The binder covers a surface of FabZ, the 3-hydroxyacyl-[acyl-carrier-protein] dehydratase of Legionella pneumophila, made of an exposed strand edge, a neighbouring helix and nearby loops.

Target sequence: MNESIDINQIFTLLPHRYPFILVDRVIDYKVMEYLIAIKNVTINENFFTGHFPGNPIMPGVLMLEALAQACAILASLSRQPKEGHEFLHYFAGIDNARFKQVVTPGDQLRLEVRLAGQKRDFWRMHGEAYIGDKLACSADLLSAAKEIKK

Starting minibinder, 93 residues: GFKFSGPIVQYFLDEKGNLVPDPEARIVSVEPDDAKKTVKVVVESPRIVVTNFFKKDGDDIVWNARFEPKSEEAAKRMTIANTAADGVEYVDN

Co-folded model of the target and the binder:
């Protein structure tokens, strides 16, 4: 088990900030293999404005975005650019996305991502988001990381 | 067939990390295939093309998508967040 990564360390690995950062803590990881993170879903999440009045439900696409952010953290931990360069990360595709459970305030999402394949600049990662033992969302995420000069 | 609960909005990140809608994104094609229970929905703006595929599979709707940013700046700021995936339903007829 690797040590956990707190929010201040996540800020060095991920450009996302309030209100769109969707990973609170990394609880385990192994570079080039997997990462497990959490997102606590609270009544104060910005995305509950209007979704829905009197019935707060986390949008399914934001569960996928949380998985995408977990994938980006794993990628940042696993690859180092050349001196004077940085990686341009973007998501090229999503495969087999399914939404299984409604997520509401008080839930903790466990975000489990693993490297499923790699060709040159393209990575395929498999992601699953859980509430306890119940799968809420699953997908494969195809990302690209292009090395560019700073 | 497939129904969408509202407009399709594609999002990008601004310099501060805020989620910002692409005001120029629009649906450029919708291609249902009733026999396969699928629909292809293409969204385009000056910044990105997003090709969405939805398939009814048992009780599930399965989403596949491809994101084609038109520049490095668009690629740098893109998200997978869009309302097409969140608002899609399949209604038997």

The binder's seventh strand, here called the pairing strand, forms backbone hydrogen bonds along the target's Ala92 to Ala97, while a binder loop rests on the helix. Each variant is compared with the template, the best design so far. All structures and outcomes are model predictions, untested by experiment.

## Variant 1

Problem: What does M78Q/I80V do in the binder's loop?

Solution: Predicted binding is essentially unchanged, so the template stays. Gln78 trades methionine's packing on the target's Tyr90 for contact with Phe91, including a hydrogen bond to its backbone. The smaller Val80 still reaches the target's Leu64, Phe91 and Ile94, a hydrophobic patch that apparently accepts either branched side chain.

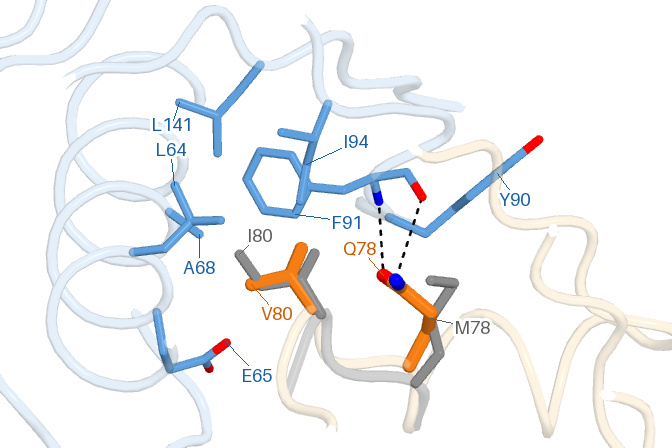
M78Q/I80V near the target's Tyr90, Phe91 and Ile94, with old side chains gray, new ones orange and target residues blue. Throughout, dashed lines are the polar contacts of just the one model drawn; the text goes by what most predictions agree on, which may be fewer bonds.

## Variant 2

Problem: How does L19P/W63Y, in the third and pairing strands, compare?

Solution: It is predicted to improve binding and becomes the template. Pro19 meets the target's Phe20 as leucine did, and Tyr63 keeps tryptophan's packing on the target's Leu64, Ile94 and Ala97. Such similar contacts leave the gain unexplained, and neither replacement can take sole credit.

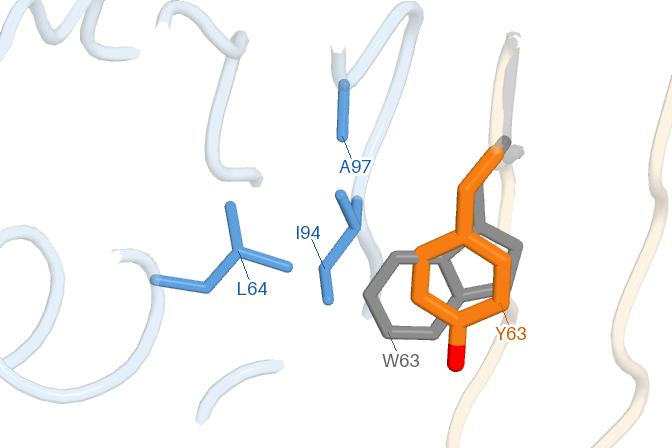
W63Y beside the target's Leu64, Ile94 and Ala97.

## Variant 3

Problem: What follows from V62A/Y63R in the pairing strand?

Solution: The variant scores below the template. Ala62 loses valine's contact with the target's Asn96. Arg63 preserves the backbone pairing but gives up tyrosine's packing, probably because a charged, flexible chain suits this nonpolar spot poorly.

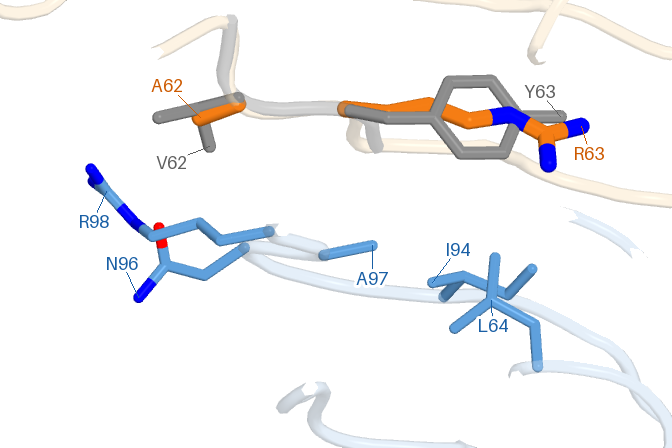
V62A/Y63R with the target's Leu64, Ile94, Asn96 and Arg98.

## Variant 4

Problem: Does D60E/I80V, in the pairing strand and loop, matter?

Solution: It is predicted to be tolerated, without displacing the template. Glu60 retains aspartate's salt bridges to the target's Arg98 and Lys100, and Val80 keeps isoleucine's partners. Charge seems more important than length at position 60.

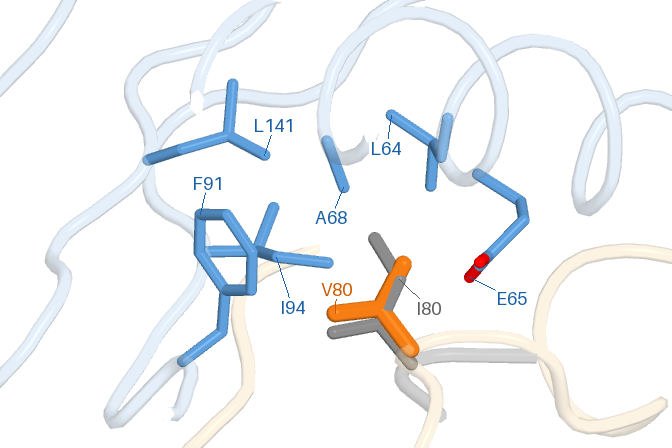
I80V among the target's Leu64, Glu65, Ala68, Phe91 and Ile94.

## Variant 5

Problem: How does the strand and loop pair V62S/T79M fare?

Solution: Predicted binding is reduced. Ser62, like alanine earlier, touches the target's Arg98 but loses Asn96, suggesting that valine's branched bulk is useful. However, binder position 79 also shifts from the target's Phe20 to Glu65, so the cause may be shared.

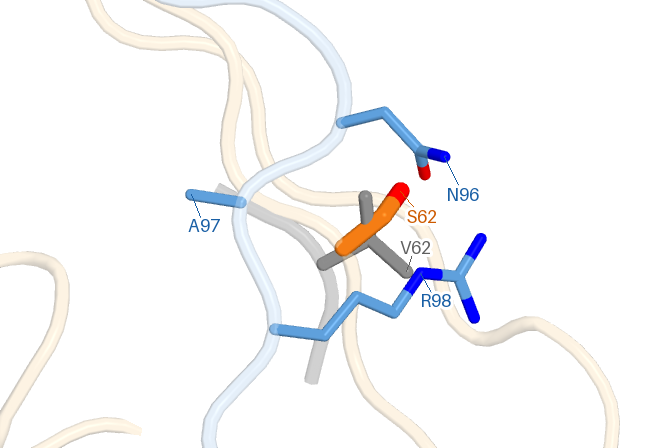
V62S beside the target's Asn96, Ala97 and Arg98.

## Variant 6

Problem: What happens with V62H/A65N, both in the pairing strand?

Solution: The variant is far less likely to bind, by the model. His62 abandons the target's Asn96 and Arg98, and the binder's Asp57 and Asp60 lose their salt bridges to Arg98. Asn65 adds a hydrogen bond to the backbone of the target's Ile94, evidently too little to compensate.

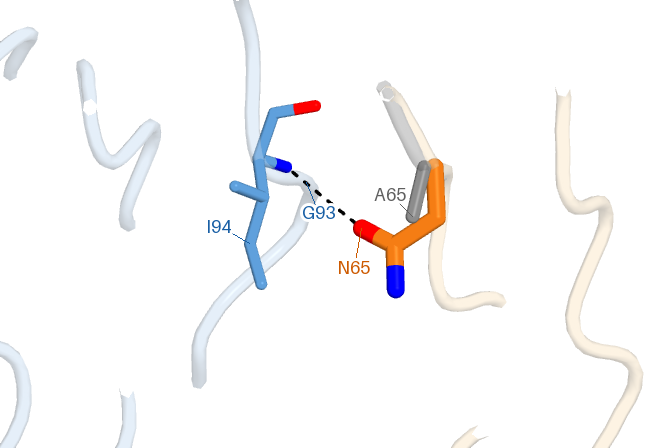
A65N next to the target's Gly93 and Ile94.

## Variant 7

Problem: What does D60P/A65K do to the same strand?

Solution: It scores far below the template. Uncharged Pro60 loses the salt bridges to the target's Arg98 and Lys100, and proline generally fits strands poorly. Lys65 keeps alanine's contacts with the target's Ile94, though burying a charge there may also be costly.

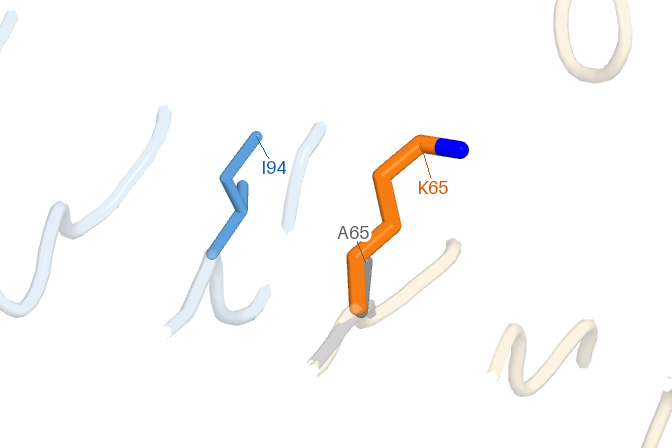
A65K against the target's Ile94.

## Variant 8

Problem: What is the effect of N18R/N64S, in the third and pairing strands?

Solution: The pair is predicted to be advantageous and is carried forward as the template. Arg18, like asparagine before it, only grazes the target near Tyr18. Ser64 still hydrogen-bonds to the backbone of the target's Asn96 but stops packing on Asp95. These contacts offer no clear reason for the gain.

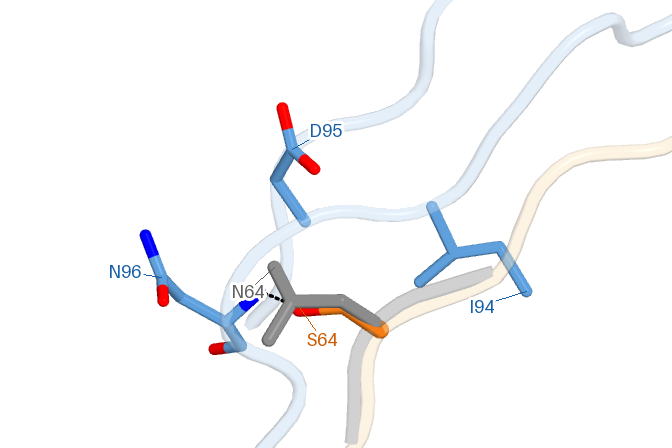
N64S alongside the target's Ile94, Asp95 and Asn96.

## Variant 9

Problem: How does K76R/I80V, in the binder's helix and loop, compare?

Solution: It scores about level with the template, which stays. Arg76 keeps lysine's packing on the target's Leu88 and adds a salt bridge to its Glu86, while Val80 preserves isoleucine's contacts. An exposed salt bridge competes with water, which may explain the lack of benefit.

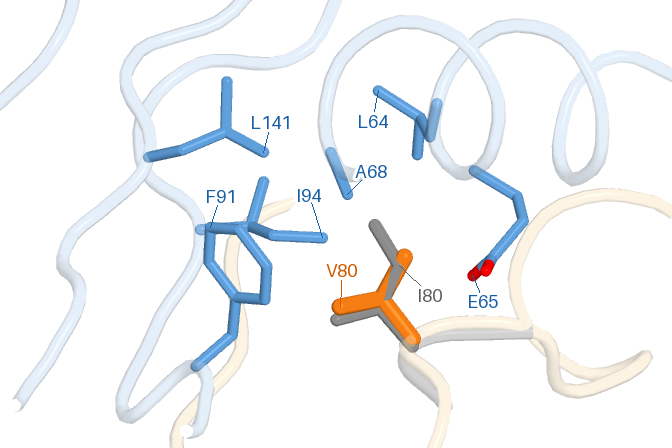
I80V facing the target's Leu64, Phe91 and Ile94.

## Variant 10

Problem: What if S64N/I80V restores the strand's asparagine and shortens the loop residue?

Solution: Predicted binding is about the same, and the template is kept. Asn64 regains contact with the target's Asp95, and Val80 again substitutes for isoleucine. This hints that Arg18 contributed to variant 8's gain, although it is never tried alone.

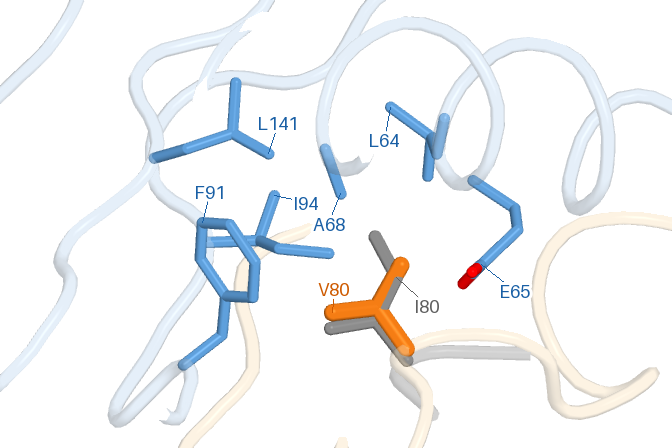
I80V with the target's Glu65, Ala68 and Phe91.

## Variant 11

Problem: How does the pairing strand take Y63W/F67L?

Solution: The change is predicted to impair binding. Trp63 touches more of the target than tyrosine, including Val61 and Phe99, while Leu67 loses phenylalanine's contact with Gly93. A flat ring may cover that glycine better, but either replacement could be responsible.

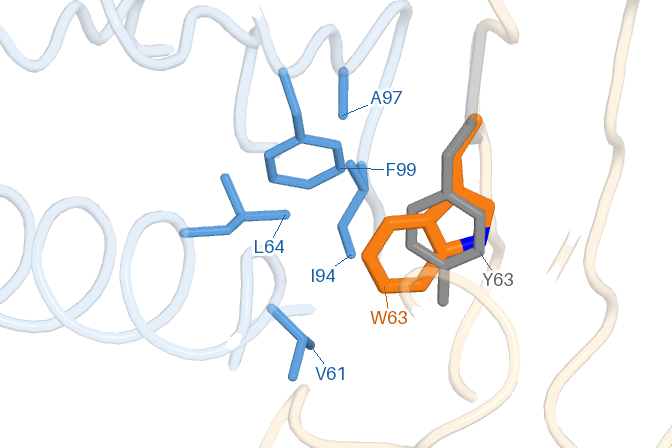
Y63W among the target's Val61, Leu64, Ile94, Ala97 and Phe99.

## Variant 12

Problem: What does the loop pair M78Q/I80V do on the present template?

Solution: Predicted binding is again unchanged, and neither replacement is kept. Gln78 moves from the target's Tyr90 to Phe91, and Val80 holds isoleucine's contacts. The new hydrogen bond to Phe91's backbone plausibly just offsets the lost packing.

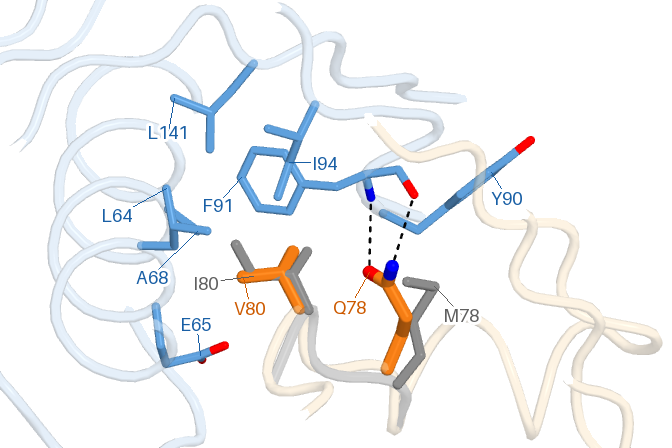
M78Q/I80V near the target's Tyr90, Phe91 and Ile94.

## Variant 13

Problem: And how does D60E/I80V behave on this template?

Solution: It is predicted to be tolerated, with no gain to carry forward. Glu60 maintains the salt bridges to the target's Arg98 and Lys100. Val80 now misses the target's Leu64, but its packing on Ala68, Phe91 and Ile94 appears sufficient.

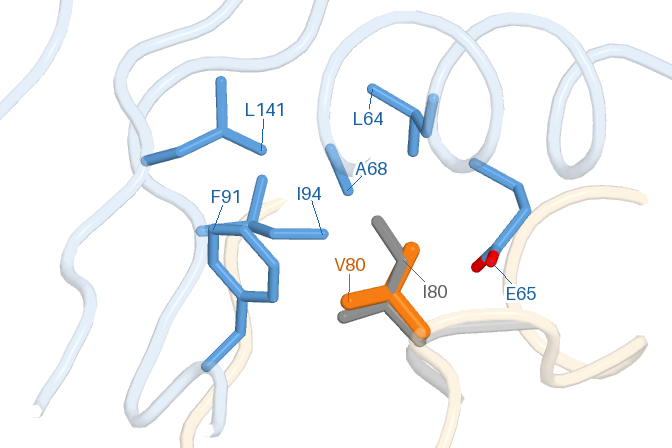
I80V beside the target's Leu64, Ala68, Phe91 and Ile94.

## Variant 14

Problem: What comes of combining S64N/K76R in the strand and helix?

Solution: The variant scores on a par with the template, which remains. Asn64 adds packing on the target's Asp95, and Arg76 again bridges to its Glu86. Both keep the existing contacts, so these positions seem to allow similar polar side chains.

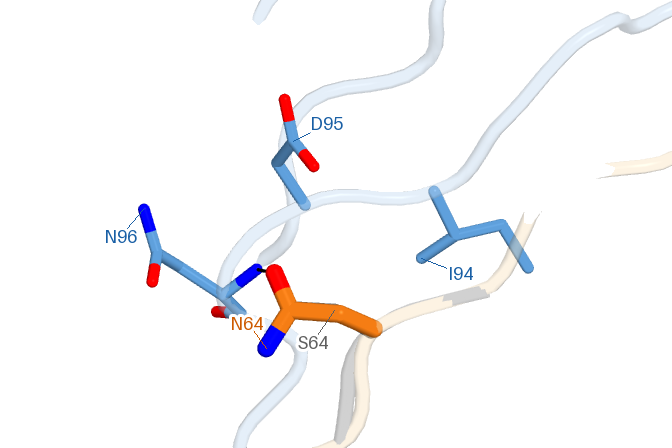
S64N by the target's Ile94, Asp95 and Asn96.

## Variant 15

Problem: How does the strand and loop pair A65I/M78H fare?

Solution: It is predicted to be severely damaging. Ile65 packs on the target's Ile94, and His78 keeps Tyr90 while hydrogen-bonding to Phe91's backbone. Yet the binder's Phe67 loses the target's Ile94, and its Pro69 loses Tyr90. Extra bulk at position 65 may displace the strand, which would fit the asparagine and lysine results too.

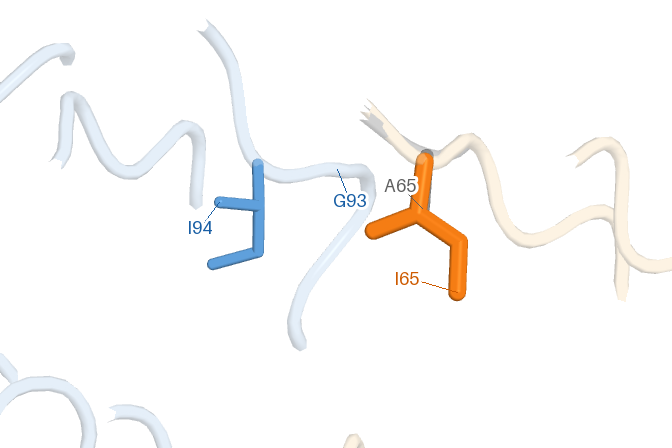
A65I against the target's Gly93 and Ile94.

## Variant 16

Problem: What does R66S/I80F do in the strand and loop?

Solution: Binding is less likely, by the model. Ser66 escapes arginine's closeness to the target's like-charged Arg124, but loses the salt bridge to Asp95 and the hydrogen bond to Ile94's backbone. Of isoleucine's packing partners, Phe80 retains only the target's Ile94, perhaps because the ring is too large to settle there.

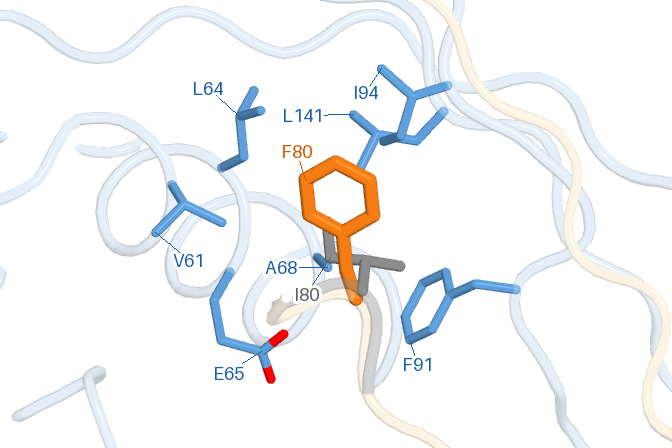
I80F with the target's Leu64, Glu65, Ala68, Phe91 and Ile94.

## Variant 17

Problem: What is the result of L13Y/D86H, in the second strand and a loop?

Solution: It scores below the template. Tyr13 keeps leucine's packing and adds a hydrogen bond to the target's Glu65. His86 turns to the target's His51, giving up aspartate's hydrogen bonds to the backbone of Gly60 and Val61. A carboxylate suits the start of a helix like this one, so that loss may outweigh the additions.

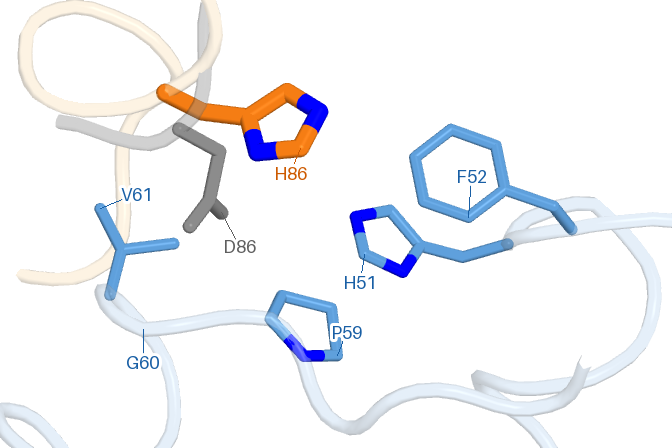
D86H near the target's His51, Pro59, Gly60 and Val61.

## What the target wants

The best design is variant 8, which carries N18R/L19P/W63Y/N64S and scores above the start, with a confidently predicted interface.

Final sequence: GFKFSGPIVQYFLDEKGRPVPDPEARIVSVEPDDAKKTVKVVVESPRIVVTNFFKKDGDDIVYSARFEPKSEEAAKRMTIANTAADGVEYVDN

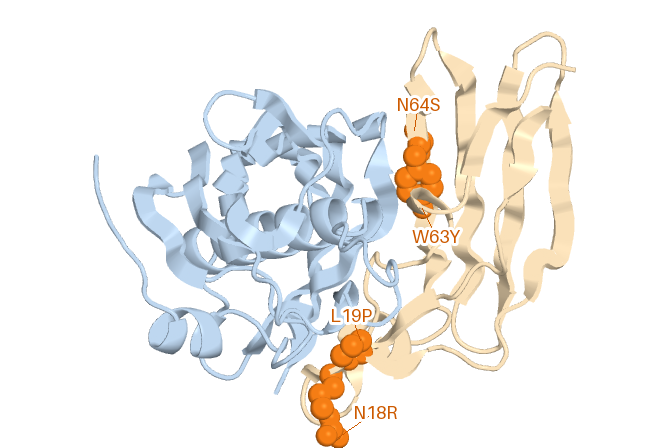
The final complex, with the target pale blue, the binder pale orange and side chains that differ from the start as orange spheres.

The predictions favor a binder strand paired closely with the target's Ala92 to Ala97. Along it, they favor an acid at position 60 for the target's Arg98 and Lys100, valine at 62, tyrosine at 63, serine or asparagine at 64 and a small alanine at 65. Arg66 for the target's Asp95 and Phe67 over its Gly93 also look worth keeping.

Elsewhere, the model favors isoleucine or valine at binder position 80 against the hydrophobic patch, and Asp86 at the start of the target's helix. Arg18 and Pro19 accompany the gains for unclear reasons, while position 76 accepts lysine or arginine and 78 methionine or glutamine.

The predictions argue against enlarging position 65, placing a charge at 63, putting a large ring at 80 and removing the acids at 60 or 86. Because replacements come in pairs, each of these preferences is an inference.